# Substitutions in a minibinder against a HIT family protein

The target is a HIT family protein from Alteromonadales.

Target sequence: MSDFKLHPRLEKDCYVLGDFPLCQVLMMDDHQYPWFILVPKREETELYQLHSCDLSQFWRESKWLSQALVDVFSPDKLNVASLGNVVPQLHVHHIARYETDPVWPAPIWGQRPSLDYPMAEAEARLDLIRDKLSERLESVPSNSELEL

Our starting minibinder, 66 residues long: MSERARERAAQEVQLQELLQRLAALRRQLADAESSGSGSPAEIRKIRWKIQTAINRIRKVQRYLAQ

Co-folded model of the target and the binder:
Amino acid sequence: MSDFKLHPRLEKDCYVLGDFPLCQVLMMDDHQYPWFILVPKREETELYQLHSCDLSQFWRESKWLSQALVDVFSPDKLNVASLGNVVPQLHVHHIARYETDPVWPAPIWGQRPSLDYPMAEAEARLDLIRDKLSERLESVPSNSELEL
Amino acid sequence: MSERARERAAQEVQLQELLQRLAALRRQLADAESSGSGSPAEIRKIRWKIQTAINRIRKVQRYLAQ
Repeated sequence: MSDFKLHPRLEKDCYVLGDFPLCQVLMMDDHQYPWFILVPKREETELYQLHSCDLSQFWRESKWLSQALVDVFSPDKLNVASLGNVVPQLHVHHIARYETDPVWPAPIWGQRPSLDYPMAEAEARLDLIRDKLSERLESVPSNSELEL
Repeated sequence: MSERARERAAQEVQLQELLQRLAALRRQLADAESSGSGSPAEIRKIRWKIQTAINRIRKVQRYLAQ
């Protein structure tokens, strides 16, 4: 728990939205899709390897995130997926999909290059989701730095 | 100007914007903590915004140090 470290590829490619009790919550830096990721703060690399209490907590947190995404984005579908071929650290994608998005009905992987958020738009989207999750998010961990 | 040089210039602008944003967020946090008007949830949200800005600043600084 105190030794949790986000994989460098996820750190590079994502904004940190906040922490749930089990998962760190990320937003992918791709403006084309409302694309969020749960990363259980555990060493297990597959969902089935999680102990039963952690697995139950993971799905509670997935439900919290999913409901917030539905409320904010009104998607036609949520895509929830664990892949792991590039980044072996366990992380589970939650993606709001629309029948009008650029690549519907395909999965979003391998279709288009990413499109970085303008900073103000990334901040606005993060804040909107943080507002929906305000009673669920935990404080910044004590081992994090709030100073440069 | 090369494409690489344009990217570096854009990153330098982003760094300045992030530094200004960080300063504003630190003021917001101080106000919420000192006045007692900020709820615990609001303070947690501001602290996550600060962490986000710091992480972005570090990423930009690493890019520019190359």

The site on the target includes a strand carrying Tyr15 and Val16, a helix bearing Met119, Glu123 and Arg130, and the end of the chain, from Ser139 to Leu148. The binder meets it with two helices. All structures and binding outcomes here are predicted by computation; none is measured in a laboratory.

Each variant is built on the current lead, initially the starting design, and only improvements are carried forward.

## 1. Glutamate 17 to isoleucine

True or false: changing glutamate 17 to isoleucine alters binding very little. False; predicted binding deteriorates. Glu17, on the binder's first helix, only grazes target Met119, and the variant cannot be placed reliably on the target. So faint a contact does not explain the loss.

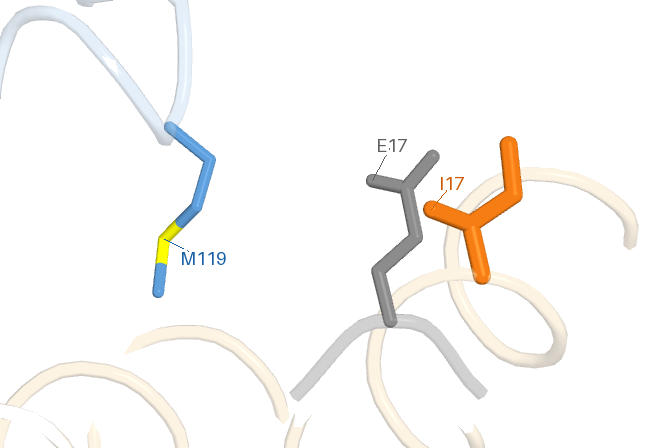
Glutamate 17 (gray, the old side chain) to isoleucine (orange, the new), with target Met119 (blue). Each close-up shows one of several predicted models, with close polar atoms joined by dashes; the description keeps to bonds found in a majority of the models.

## 2. Arginine 26 to leucine

Does arginine 26 to leucine sacrifice binding strength? Yes, a great deal, by prediction. Arg26, also on the first helix, hydrogen-bonds to the backbone of target Leu146. A leucine side chain cannot do that, but without a dependable model of this complex, the cause stays uncertain.

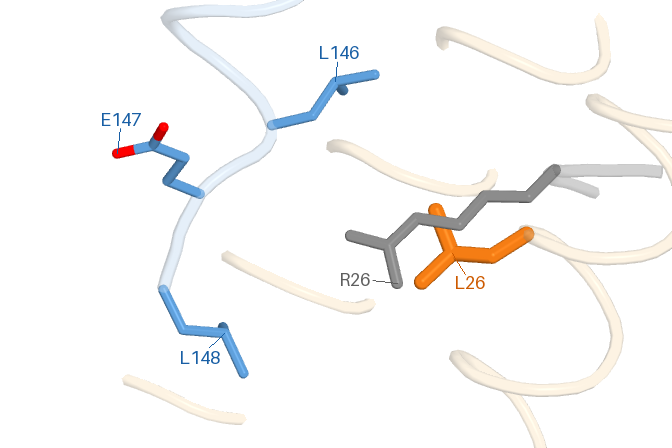
Arginine 26 to leucine, with target Leu146, Glu147 and Leu148.

## 3. Arginine 21 to tyrosine

Following arginine 21 to tyrosine, how does the binder compare with the current lead? It is predicted to bind comparably. This first-helix position still rests against target Glu123, trading a salt bridge for a hydrogen bond. A neutral hydroxyl seems an adequate partner for that carboxylate.

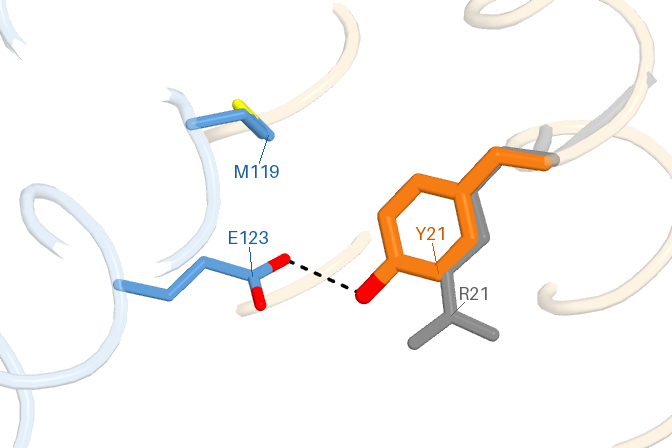
Arginine 21 to tyrosine, the old binder overlaid on the new pose, with target Met119 and Glu123.

## 4. Arginine 56 to phenylalanine

Is the arginine 56 to phenylalanine variant worth synthesizing for tighter binding? Likely yes; predicted binding improves. Arg56, on the binder's second helix, contacts only target Tyr15, whereas phenylalanine also reaches Met119, Ala122 and Glu123. The ring probably helps by covering nonpolar surface between the target's strand and helix, though contacts shift elsewhere too. This variant becomes the current lead.

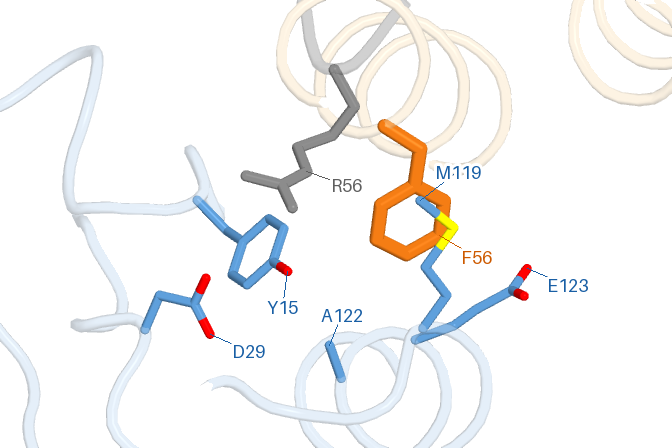
Arginine 56 to phenylalanine, with target Tyr15, Met119, Ala122 and Glu123.

## 5. Leucine 19 to valine

Is binding diminished by leucine 19 to valine? No, it is modelled as undiminished. Leu19, on the first helix, merely brushes target Leu148. The shorter valine makes no lasting contact, and binder Leu22 also lets go of Leu148, suggesting that both contacts are dispensable.

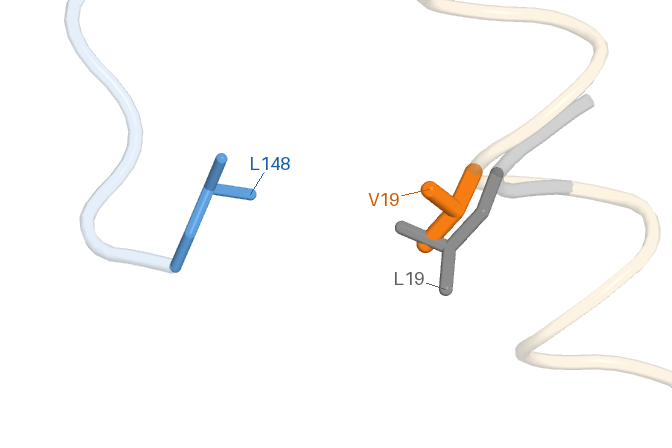
Leucine 19 to valine, with target Leu148.

## 6. Arginine 26 to glutamine

True or false: arginine 26 to glutamine changes binding very little. True, as computed. Glutamine gives up the hydrogen bond to target Leu146 and only skims that residue and Glu147. The current lead apparently needs neither that bond nor a positive charge here.

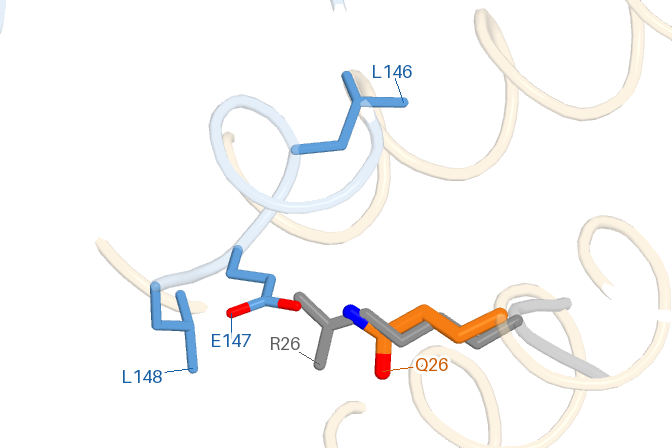
Arginine 26 to glutamine, with target Leu146, Glu147 and Leu148.

## 7. Arginine 26 to histidine

Does arginine 26 to histidine sacrifice binding strength? No, predicted strength is preserved. Histidine's ring can donate a hydrogen bond, and it engages the backbone of target Leu146 as arginine does, with no evident advantage.

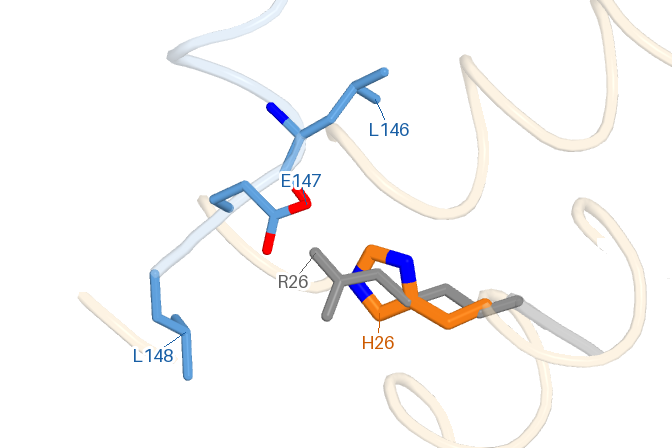
Arginine 26 to histidine, with target Leu146, Glu147 and Leu148.

## 8. Arginine 26 to leucine, alongside Phe56

With Phe56 now in the binder, how does arginine 26 to leucine compare with the current lead? It is expected to bind comparably. The hydrogen bond to target Leu146 dwindles to a glancing touch, and binder Leu18 leaves target Met119. The same substitution is very costly in the starting design, so perhaps Phe56 anchors the binder enough to tolerate it.

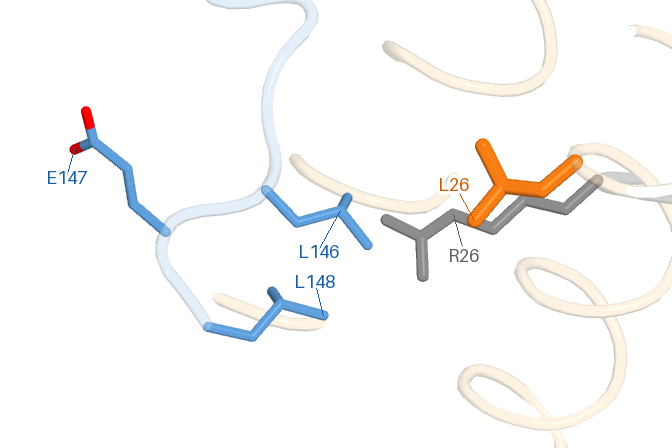
Arginine 26 to leucine, with target Leu146, Glu147 and Leu148.

## 9. Tryptophan 48 to aspartate

If we want tighter binding, is tryptophan 48 to aspartate worth making? Probably so; computed binding improves. In the current lead, Trp48 on the second helix lies against target Arg130, Ser134 and Leu137. Aspartate keeps only Arg130, while binder Arg47 and Arg58 gain hydrogen bonds to the backbones of target Ser139 and Ser144.

A negative charge may suit Arg130, although no salt bridge appears, or the smaller residue may let this particular binder settle differently. Asp48 joins Phe56 in the current lead.

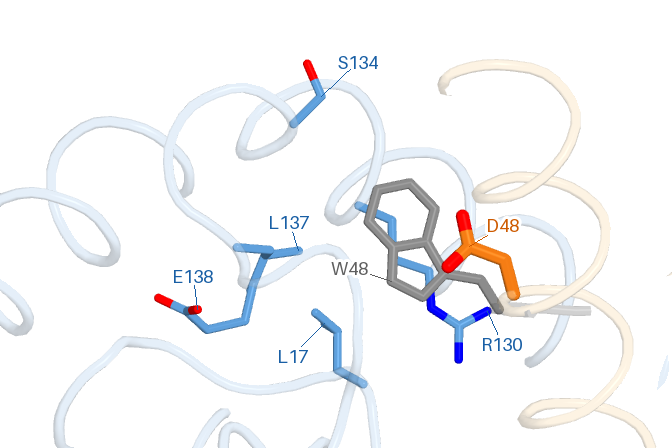
Tryptophan 48 to aspartate, with target Arg130, Ser134 and Leu137.

## 10. Isoleucine 54 to valine

Is binding diminished in the isoleucine 54 to valine variant? No, the prediction is essentially unchanged. Ile54, on the second helix, nestles against target Leu146, Glu147 and Leu148. Valine loses Glu147 but retains both leucines, which plausibly supply the useful hydrophobic contact.

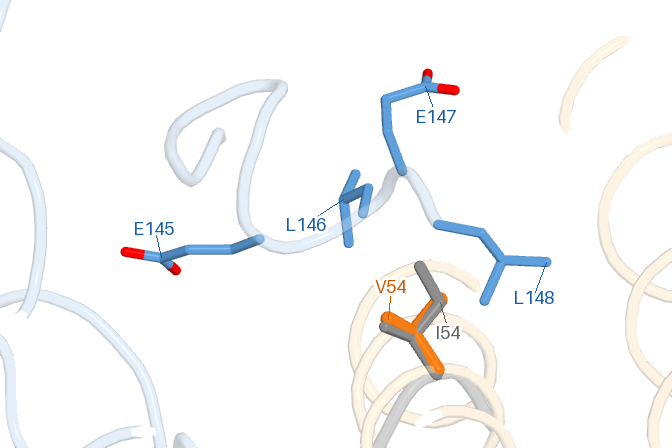
Isoleucine 54 to valine, with target Glu145 through Leu148.

## 11. Asparagine 55 to isoleucine

True or false: asparagine 55 to isoleucine makes little difference. False; predicted binding deteriorates sharply. Asn55, on the second helix, leans on target Tyr15 and hydrogen-bonds to the backbone of Val16. The variant yields no trustworthy bound arrangement, but we can infer that isoleucine would leave that backbone without its polar partner.

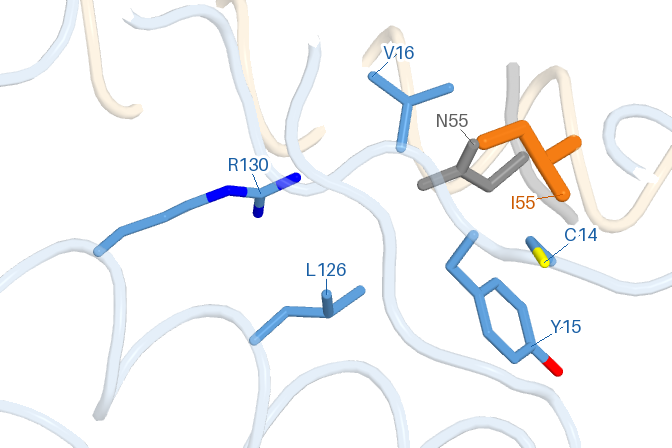
Asparagine 55 to isoleucine, with target Cys14, Tyr15 and Val16.

## 12. Isoleucine 54 to glutamine

Does isoleucine 54 to glutamine sacrifice binding strength? Yes, modelled strength falls. Glutamine finds a hydrogen bond to the backbone of target Ser144 but abandons Leu146, Glu147 and Leu148, and binder Ile50 loses Leu146 too. The polar bond seems poor compensation for that hydrophobic packing.

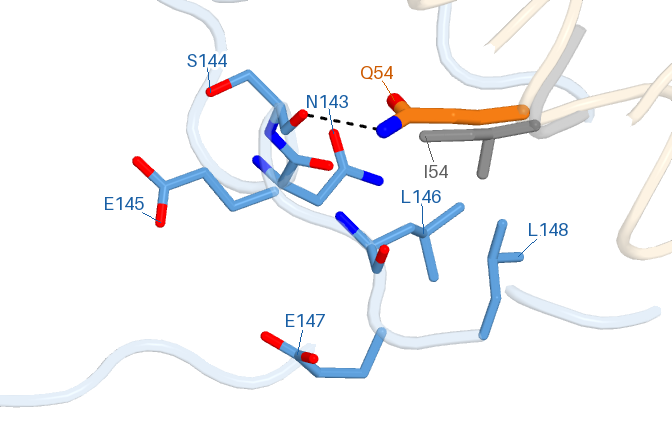
Isoleucine 54 to glutamine, with target Asn143 through Leu148.

## 13. Glutamine 51 to tyrosine

Following glutamine 51 to tyrosine, how does the binder fare? It is predicted to bind far worse than the current lead. Gln51, on the second helix, touches target Val16 and hydrogen-bonds to Arg130 and Glu145. Tyrosine contacts Val16, Pro141 and Glu145 and bonds to target Gln24 instead. The bulky ring is probably a poor fit for the polar network that glutamine's amide serves.

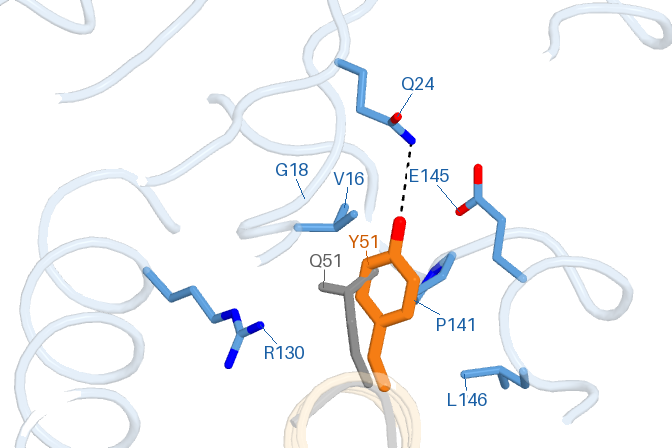
Glutamine 51 to tyrosine, with target Val16, Gln24, Arg130, Pro141 and Glu145.

## 14. Asparagine 55 to glutamine

Is asparagine 55 to glutamine worth synthesizing for tighter binding? Likely yes; it is predicted to bind better. Glutamine preserves the contact with target Tyr15 and the backbone hydrogen bond to Val16, and now packs against Val16 as well. Its extra methylene appears to improve the fit while keeping the amide that isoleucine lacks. The current lead takes on Gln55.

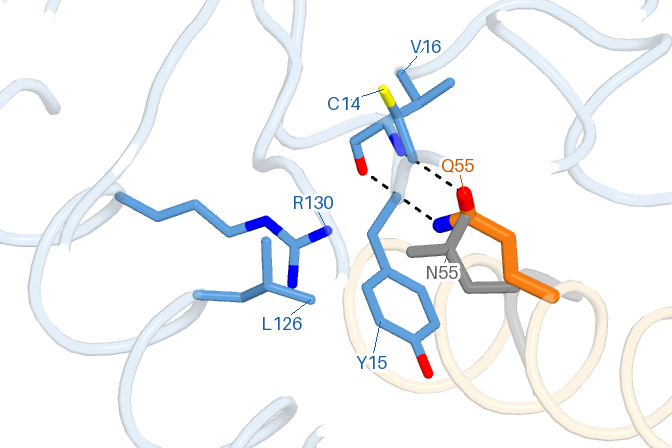
Asparagine 55 to glutamine, with target Cys14, Tyr15 and Val16.

## 15. Serine 37 to threonine

Is binding diminished by serine 37 to threonine? No, computed binding holds level. This position lies in the loop between the binder's helices, where neither residue consistently reaches the target, so the added methyl group presumably has little to act on.

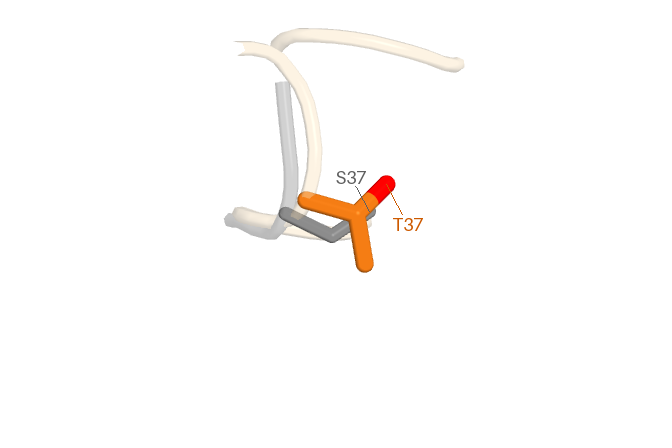
Serine 37 to threonine, with no target residue near enough to draw.

## 16. Aspartate 48 to tryptophan

True or false: reverting aspartate 48 to tryptophan changes binding very little. True, according to the prediction. Tryptophan keeps target Arg130 and adds Leu17, Gly18 and Val140, while binder Gln51 loses its hydrogen bond to target Glu145. These changes may cancel, and aspartate's earlier advantage seems to depend on the surrounding sequence, which now includes Gln55. Asp48 stays.

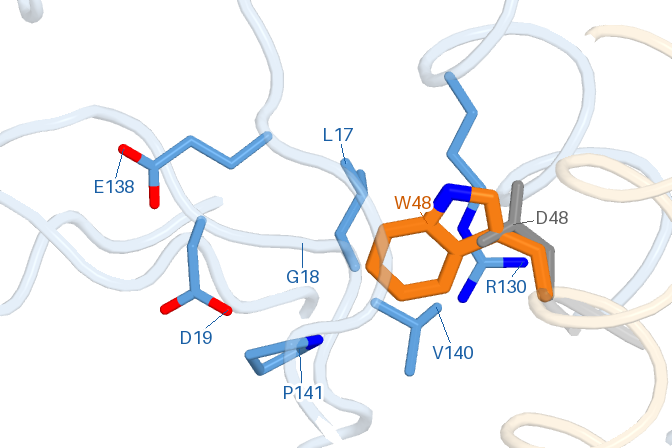
Aspartate 48 to tryptophan, with target Leu17, Gly18, Arg130 and Val140.

## 17. Arginine 26 to lysine

Does arginine 26 to lysine cost binding strength? No, strength is expected to hold. Lysine exchanges the backbone hydrogen bond to target Leu146 for a salt bridge with Glu147. Such charge pairs often add little when exposed to water, which would fit this position's tolerance since Phe56 entered the binder.

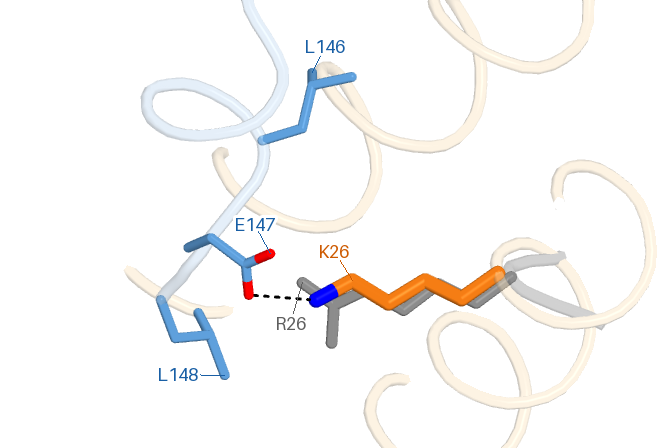
Arginine 26 to lysine, with target Leu146, Glu147 and Leu148.

## 18. Lysine 49 to tyrosine

After lysine 49 to tyrosine, how does binding compare with the current lead? It is modelled as far worse. Lys49, on the second helix, scarcely meets target Glu123 and Asp127; tyrosine presses against both and hydrogen-bonds to Asp127.

Those added contacts do not explain the drop. It may reflect removing a positive charge near two acidic residues, or disturbance elsewhere, since binder Gln51 loses target Glu145 and binder Arg44 loses target Ser139.

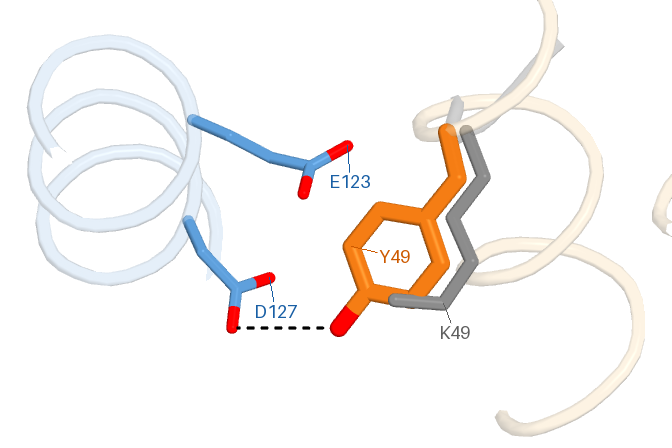
Lysine 49 to tyrosine, with target Glu123 and Asp127.

## 19. Phenylalanine 56 to leucine

Is phenylalanine 56 to leucine worth making for tighter binding? No, it is predicted to bind much worse. Leucine retains target Tyr15 and Met119 but misses Ala122 and Glu123. Taken with the result for arginine, this suggests that the position needs the ring's breadth as well as its hydrophobicity.

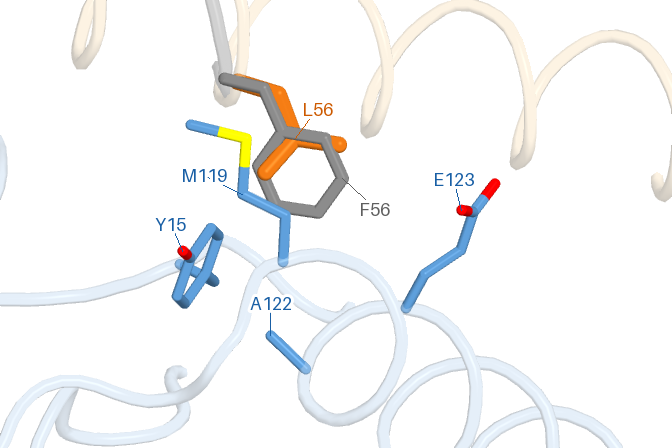
Phenylalanine 56 to leucine, with target Tyr15, Met119, Ala122 and Glu123.

## What this target wants from a binder

The best design overall: MSERARERAAQEVQLQELLQRLAALRRQLADAESSGSGSPAEIRKIRDKIQTAIQFIRKVQRYLAQ

It carries tryptophan 48 to aspartate, asparagine 55 to glutamine and arginine 56 to phenylalanine. Its interface is modelled with confidence, and it is predicted to bind far better than the starting design.

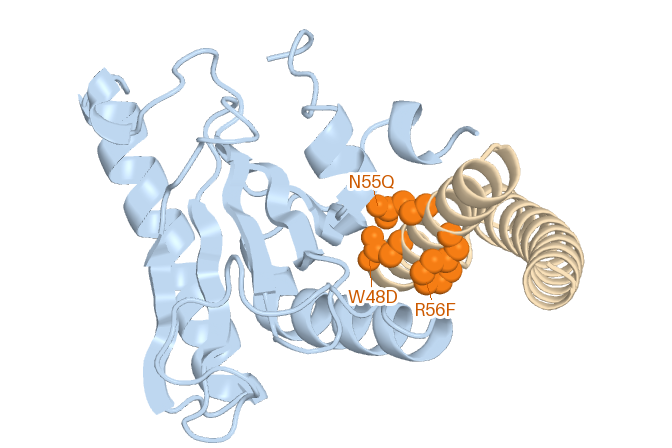
The final complex, with the target pale blue, the binder pale orange and the substituted side chains Asp48, Gln55 and Phe56 as orange spheres.

The predictions favor an interface carried mainly by the binder's second helix. They prefer phenylalanine at 56, spanning target Tyr15, Met119, Ala122 and Glu123, and a branched hydrophobic residue at 54, against target Leu146 and Leu148. They also favor two amides: glutamine at 55, bonded to the backbone of target Val16, and glutamine at 51, linking target Arg130 and Glu145. Lysine at 49 appears worth keeping near the target's acidic residues, despite its faint contacts.

Aspartate at binder position 48 helps in one setting and matches tryptophan in another. Positions 19, 21 and 37 tolerate the substitutions tried, as does 26 once Phe56 is present. The predictions argue against tyrosine at 49 or 51, glutamine at 54, isoleucine at 55 and leucine at 56, and, in the starting design, against isoleucine at 17 or leucine at 26.